# Side-chain changes in a minibinder against a bacterial PTS nitrogen regulatory IIA protein

The target was the bacterial PTS system nitrogen regulatory IIA component.

Target sequence: MIEQMLKPEYIINDVEIPSKTKEDAIKKISEICSEKQPLNEKELSKSFLKREKIDSTGFGNHIAIPHAKIKKLKSPMISIIRFKEEINWNSIDEKPVKVAIALVMPYSDEQNMHLKIISKFARNLVNEDFLNKLIKEKDSKKLYKYIIEKLGE

Starting minibinder: MLKKLLKKLKKKFKKIKKKYKKKKGGDKVIDEYIELAEEVLEVIEKELNKNGSNKKKIIKYIKLVLFIMKELVVYIFIKS

Here is the predicted structure of the unmutated complex.
């Protein structure tokens, strides 16, 4: 499941967001996702922002899990965005975000899949080694293999 | 104190479960999320009851259950 949604090329490093706002980070994440597969970038950005306006997707510990549903999507997608400089995300622990784990789901999904994926990531975000790898491992292929090893089980 | 916080978290979680049951119940994914929250709360309680409890581990699991409960509230009451 996660093996089908995450690819090494969906792990993007050193992303610059000059304003350091989550709104601009989400717009950039939507642009990046639209470069990886055909999708409506404006719809994706709007869907991410709609979720953020309800309550922050900041997990804490410098991680956010923004998630969105859009209508025309060929494949569900996980993108891991590592920012060059930290982003203000209004996380519960008030720490800025270094890594966004972005989930893009089709509307035809039963609304169940993204919650399962979020829970798999969330369970592992309490593991210090997993958290450190997400933040510090700059080799996208190594990070990809690590995540598949931990979450594919 | 972390024991008082755990008691508060359990109270809030009970309220969420009660509202879910009254409103709808029977959603597989919400049931799984509730089970996850129960597992996490149990881990926190067991760790708190240990001699020489690991405060850092407890705080990490508290953040996890707060995140889970936030998603439950959003999914059950706002987006559903």
């Amino acid at each position: 499941m996660i093996e089908q949604m995450l690819k090494p090329e969906y792990i993007i490093n050193d992303v610059e967001i000059p304003s350091k706002t989550k709104e601009d980070a989400i717009k950039k994440i939507s642009e990046i996702c639209s470069e990886k597969q055909p999708l409506n970038e404006k719809e994706l950005s709007k869907s991410f922002l709609k979720r953020e306006k309800i309550d922050s997707t900041g997990f804490g510990n410098h991680i956010a899990i923004p998630h969105a549903k859009i209508k025309k999507l060929k494949s569900p997608m996980i993108s891991i965005i590592r920012f060059k400089e930290e982003i203000n995300w209004n996380s519960i622990d008030e720490k800025p975000v270094k890594v966004a784990i972005a989930l893009v789901m089709p509307y035809s999904d039963e609304q169940n899949m993204h919650l399962k994926i979020i829970s798999k990531f969330a369970r592992n975000l309490v593991n210090e080694d997993f958290l450190n790898k997400l933040i510090k491992e700059k080799d996208s292929k190594k990070l990809y293999k690590y995540i598949i090893e931990k979450l594919g089980e | 104190m972390l024991k008082k916080l755990l008691k508060k978290l359990k109270k809030k979680f009970k309220k969420i479960k009660k509202k879910y049951k009254k409103k709808k119940g029977g959603d597989k994914v919400i049931d799984e999320y509730i089970e996850l929250a129960e597992e996490v709360l149990e881990v926190i309680e067991k760790e708190l009851n240990k001699n020489g409890s690991n405060k850092k581990k407890i705080i990490k699991y508290i953040k996890l259950v707060l995140f889970i409960m936030k998603e439950l509230v959003v999914y059950i009451f706002i987006k559903s």

All structures and binding outcomes described here were computational predictions, and none was measured in an experiment.

## 1. F67R

Phe67, in the binder's third helix, rested against the target's Phe59, Ile65 and Ile118. Replacing it with arginine was predicted to weaken binding greatly, and the starting sequence remained the working design. The mutant could not be placed reliably on the target. Those three target residues are nonpolar, so they probably offered nothing to offset the cost of burying a charge.

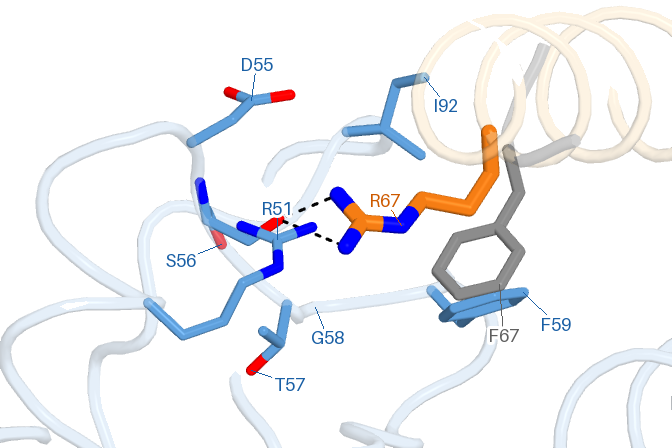
F67R near target Phe59, Gly58 and Asp55, with the old side chain gray, the new one orange and target residues blue. Each close-up shows one of several predicted models, with close polar atoms joined by dashes; a bond that most other predictions lack is treated as absent in the text.

## 2. E32D

Glu32, in the second helix, only grazed the target's Lys116. Shortening it to aspartate left predicted binding about the same, and the change was not kept. Asp32 had no stable contact with the target, but the charge was preserved and there had apparently been little to lose.

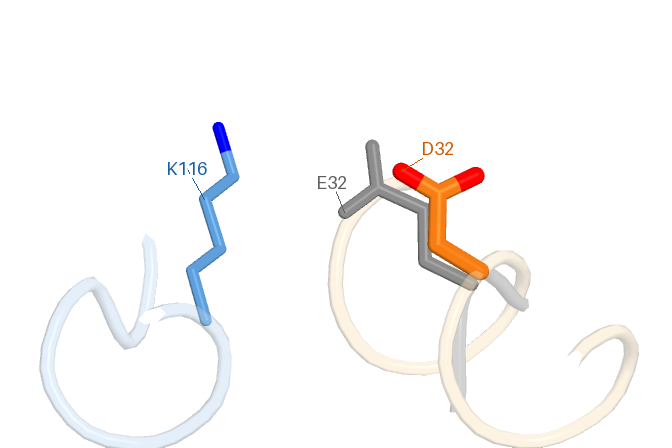
E32D beside target Lys116.

## 3. F67L

This mutant put leucine in place of Phe67, the ring that lay against target Phe59, Ile65 and Ile118. It brought a large predicted loss and was discarded. Again no dependable binding arrangement emerged. Since leucine is also nonpolar, greasiness alone seemed insufficient: the site probably needed the size and flat shape of the ring.

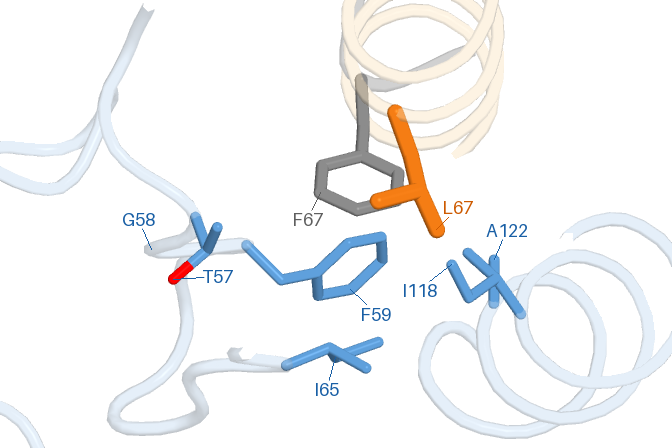
F67L with target Phe59, Ile65 and Ile118.

## 4. E71D

Glu71, in the third helix, formed a salt bridge with the target's Arg51 and a hydrogen bond with its His67. Aspartate made no appreciable difference to predicted binding, so glutamate stayed. The shorter acid kept the salt bridge but lost the hydrogen bond, suggesting that the charge pair was the more important interaction.

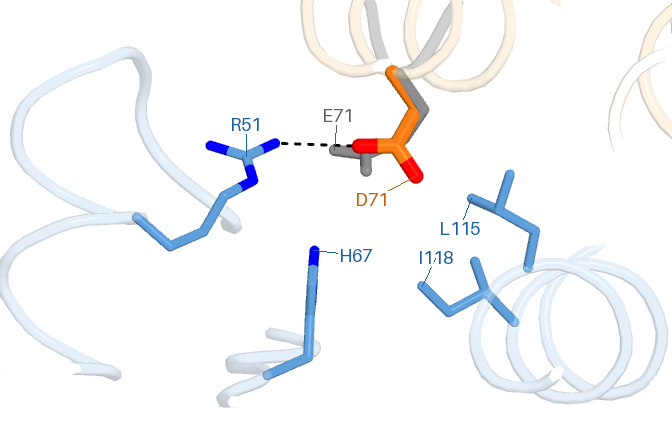
E71D with target Arg51 and His67.

## 5. K70T

Lys70, also in the third helix, lay along the target's Asp55 and donated a hydrogen bond to the backbone of Ser56. The threonine mutant was predicted to bind more weakly and was set aside. Its placement on the target was uncertain, so no new contacts could be trusted. Threonine may have been too short to cover Asp55, and its branching next to the backbone tends to suit helices poorly.

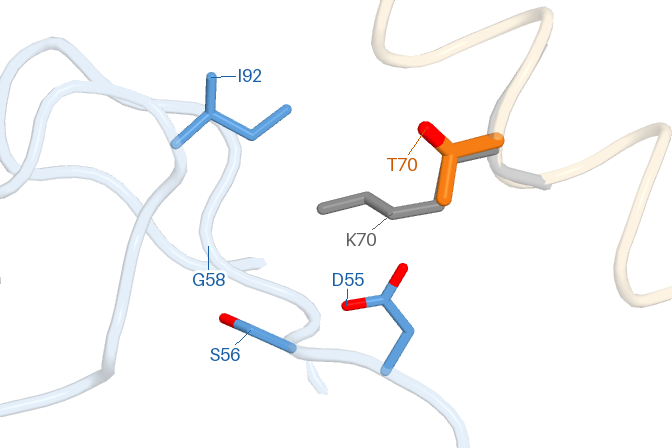
K70T laid onto the earlier design's pose, near target Asp55 and Ser56.

## 6. K60R

Lys60, in the third helix, touched the target's Val126 and formed a salt bridge with Glu128. Arginine was predicted to strengthen binding, and this mutant became the working design. Arg60 still lay against Val126 and now hydrogen-bonded to its backbone, although the salt bridge was gone. The longer side chain, with several hydrogen-bond donors at its tip, probably reached that backbone more readily.

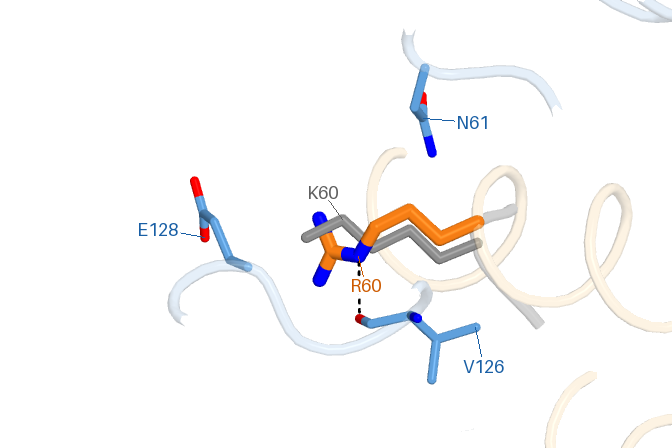
K60R with target Val126 and Glu128.

## 7. L36P

Leu36, in the second helix, leaned on the target's Arg123. Proline here gave a predicted loss and was not adopted.

Pro36 scarcely reached Arg123, and contacts shifted elsewhere. Binder Val29 left target Asn112 and Lys116, and binder Leu64 left target Phe59. Meanwhile, the binder's Glu32, Tyr33 and Ile68 gained a backbone hydrogen bond to Arg123, a contact with Lys116 and a contact with Ser119, respectively. Proline lacks the backbone NH that a helix relies on, so it probably distorted the helix and reseated the binder.

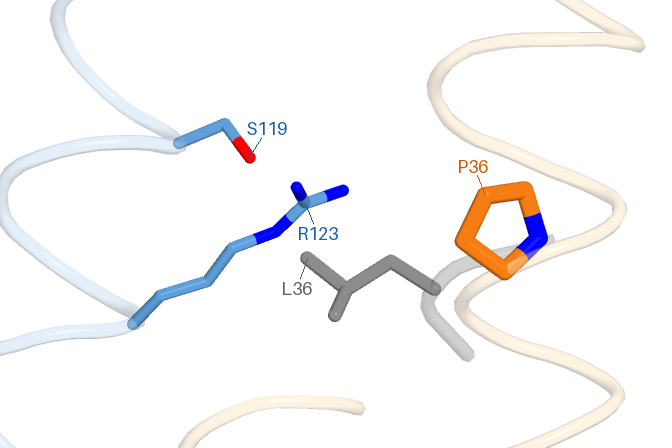
L36P with target Ser119 and Arg123.

## 8. K79R

Lys79, in the binder's C-terminal tail, had no consistent contact with the target. With arginine, predicted binding was essentially unchanged, and the working design kept lysine. Arg79 touched the target's Ile54 but also brought its positive charge near Arg51. The added contact and the repulsion may have cancelled, or this end of the chain may have mattered little.

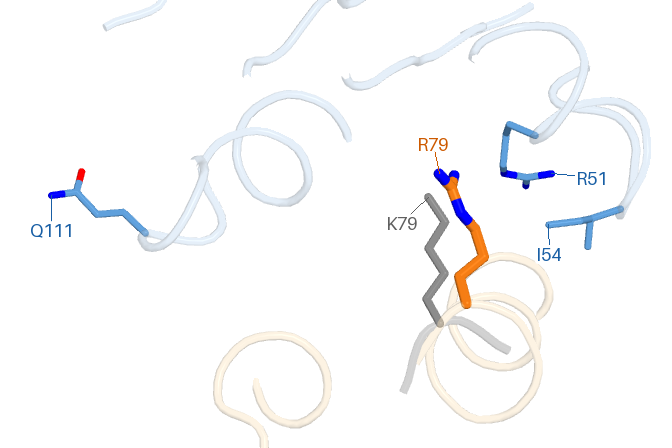
K79R with target Arg51 and Ile54.

## 9. E71D

Aspartate again replaced Glu71, the partner of target Arg51 and His67, this time with Arg60 present. The prediction showed neither gain nor loss, and the change was not carried forward. Asp71 held the Arg51 salt bridge and touched target Leu115. Binder Tyr75 took over hydrogen bonding to target His67, and binder Tyr33 reached target Ile118. Either acid thus seemed adequate opposite Arg51.

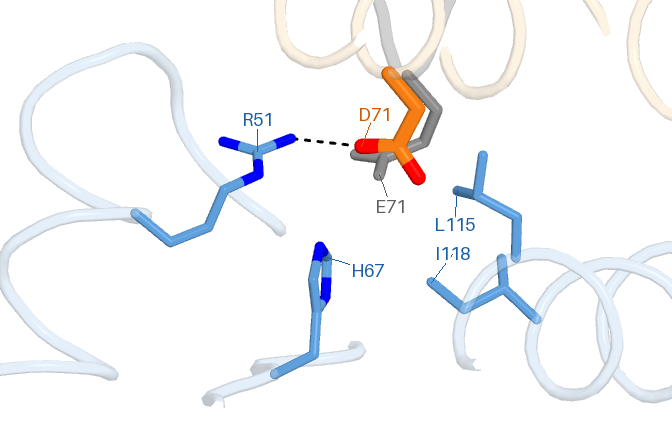
E71D with target Arg51, His67 and Leu115.

## 10. K70Y

Tyrosine replaced Lys70, which ran past target Asp55 to the Ser56 backbone. The mutant was predicted to bind much more weakly and was dropped. No credible arrangement of the complex was found. A broad, rigid ring may have been unable to fit where a flexible chain had lain along the target's loop.

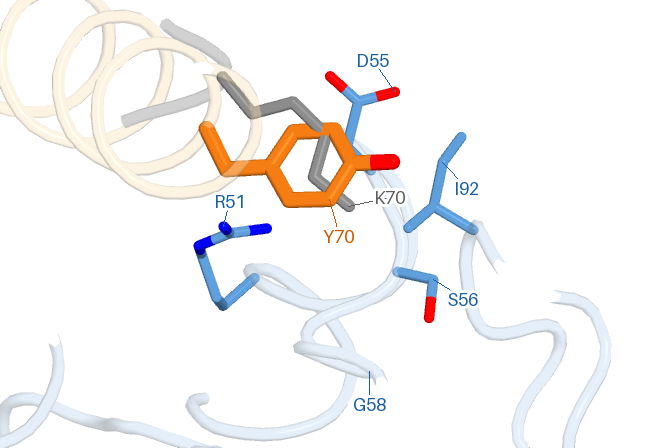
K70Y with target Asp55, Ser56 and Gly58.

## 11. Y61V

Tyr61, in the third helix, sat against the target's Val126. Valine was predicted to weaken binding severely, so tyrosine was retained. The mutant had no well-defined position on the target. The loss of a Val126 contact hardly explained so large an effect; the ring may also have supported the binder's own fold.

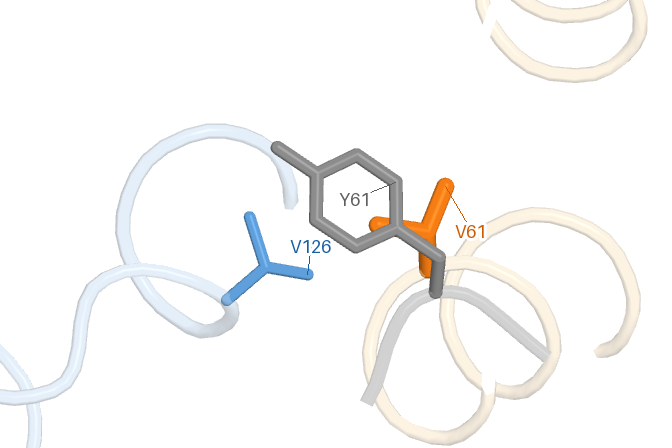
Y61V beside target Val126.

## 12. L64A

Leu64, in the third helix, contacted the target's Phe59, Ala122 and Val126. Trimming it to alanine produced a predicted gain, and the change joined Arg60 in the working design.

Ala64 touched only Phe59, but binder Tyr33 now reached target Ile118 and binder Phe67 reached target Gly58. Leucine may have been a little too bulky, holding its neighbors off the surface. A residue with several contacts of its own can still hinder the overall fit.

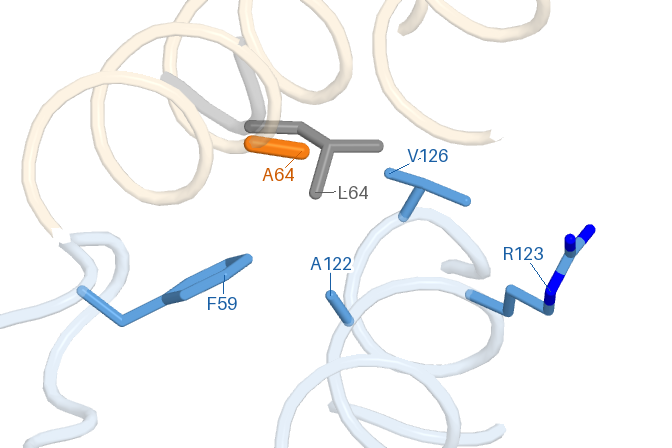
L64A with target Phe59, Ala122 and Val126.

## 13. K70L

Leucine was next to replace Lys70, with its Asp55 contact and Ser56 hydrogen bond on the target. Predicted binding held roughly level, and lysine stayed. Leu70 still lay against Asp55 but made no hydrogen bond. Neither that bond nor the positive charge therefore seemed essential. Unlike threonine or tyrosine, leucine may have been a fair stand-in for lysine's hydrocarbon stem.

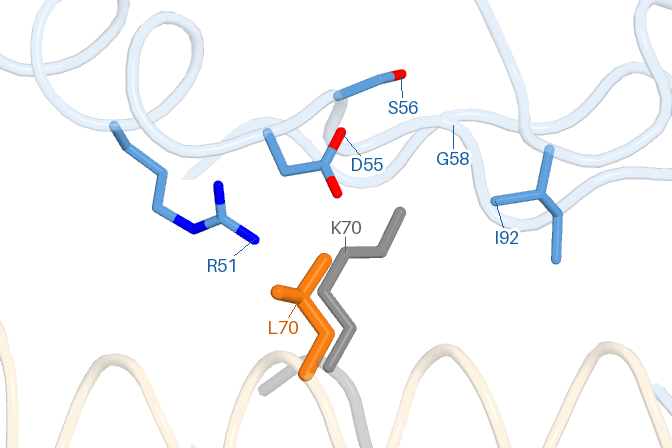
K70L with target Asp55 and Ser56.

## 14. Y61N

Binder Tyr61, the ring against target Val126, was changed to asparagine. This was predicted to weaken binding and was not kept. The new residue still touched Val126, but a small polar amide probably covered it less well. Together with the valine mutant, this suggested a need for a large side chain, though the contacts did not explain why valine fared worse.

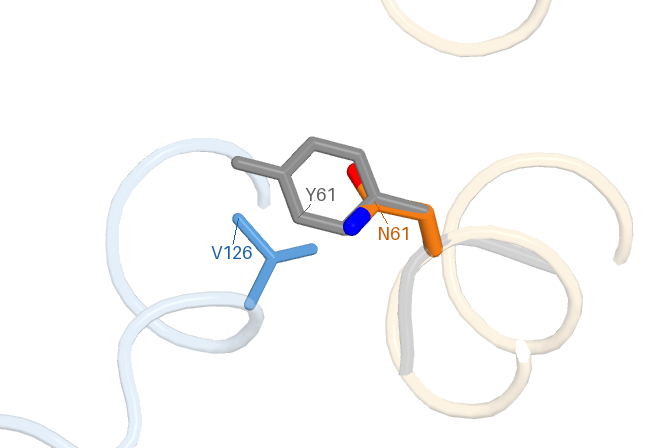
Y61N beside target Val126.

## 15. E32R

Glu32, which just brushed the target's Lys116, was changed to arginine. A large predicted loss followed, and the working design kept glutamate.

Arg32 pressed against Lys116, bringing two positive charges together. Binder Asp27 lost its hydrogen bond to target Asn112, while binder Val29 and Tyr33 lost touch with target Lys116 and Ile118, respectively. Repulsion and added bulk probably pushed this region away. A position that tolerated a shorter acid was thus not free to take any residue.

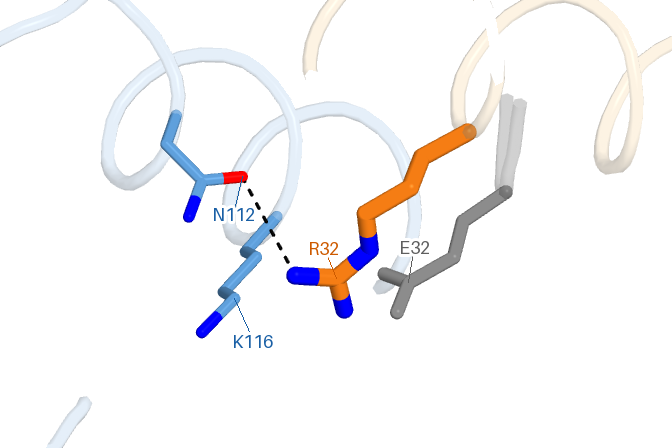
E32R with target Asn112 and Lys116.

## 16. K70G

Glycine removed the Lys70 side chain that met target Asp55 and the Ser56 backbone. The mutant was predicted to bind more weakly and was left behind. Gly70 made only marginal contact with Asp55, and binder Asp27 and Val29 both lost their contacts with target Asn112. Glycine may also have loosened the helix. Across the variants here, a fairly long, nonaromatic, helix-friendly side chain seemed the best fit.

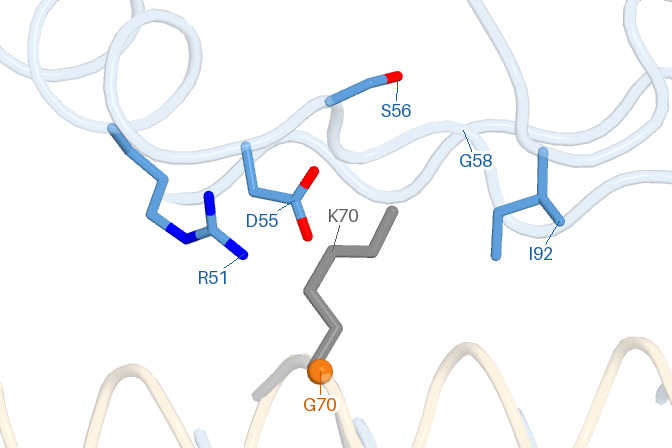
K70G with target Asp55 and Ser56.

## 17. Y75D

In the working design, Tyr75, late in the third helix, hydrogen-bonded to the target's Asn112 and lay against both Asn112 and Leu115. The aspartate mutant was predicted to bind more tightly and became the working design.

Asp75 kept the Leu115 contact and exchanged Asn112 for a hydrogen bond to target His114, while binder Tyr33 lost contact with target Ser119. A short carboxylate is a good acceptor for a histidine, and this pairing probably outweighed the loss of the ring.

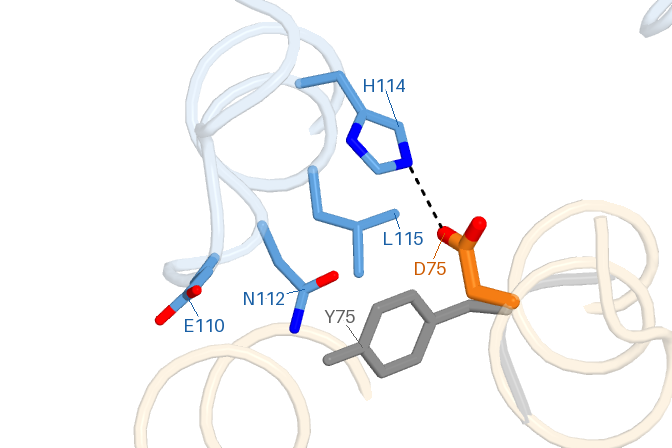
Y75D with target Asn112, His114 and Leu115.

## 18. R60K

Arg60 hydrogen-bonded to the target's Val126 backbone and rested on Val126 and Glu128. Returning it to lysine gave a predicted loss, so arginine was retained. Lys60 formed a salt bridge with Glu128 but lost both interactions with Val126. This agreed with mutant 6: engaging Val126 and its backbone appeared more valuable than the charge pair.

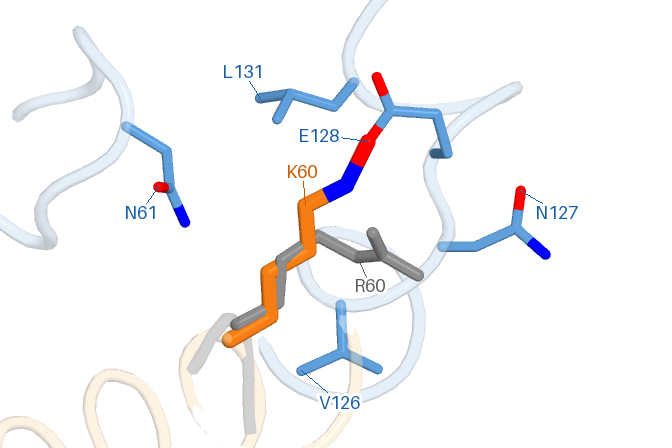
R60K with target Val126 and Glu128.

## The final design and what the target favored

The best design was mutant 17, carrying K60R, L64A and Y75D. It was predicted to bind much more tightly than the starting minibinder, with a confidently modelled interface.

Final sequence: MLKKLLKKLKKKFKKIKKKYKKKKGGDKVIDEYIELAEEVLEVIEKELNKNGSNKKKIIRYIKAVLFIMKELVVDIFIKS

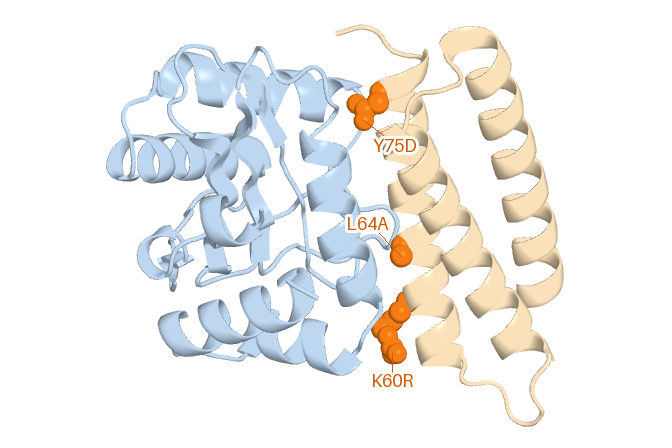
The whole final complex, with the target pale blue, the binder pale orange and the side chains that differ from the start as orange spheres.

The predictions favored an interface built on the binder's third helix. Phe67 supplied an aromatic anchor against target Phe59, Ile65 and Ile118, with a small residue at binder position 64 apparently letting it settle. Target Val126 was best served by a large ring at position 61 and an arginine at 60 that could reach its backbone. Further along, the predictions favored lysine or leucine at 70 against target Asp55, either acid at 71 opposite target Arg51, and aspartate at 75 for target His114.

On the second helix, they favored keeping Leu36 against target Arg123 and an acid at 32 near target Lys116. Other binder contacts were never tested by a change, including Tyr33 with target Leu115 and Ile118, and the salt bridges from Glu39 to target Arg123 and from Lys63 to target Asp93.

The predictions argued against replacing the rings at binder positions 61 and 67, placing a very short or bulky aromatic residue at 70, putting proline at 36, or setting a positive charge against the target's Lys116.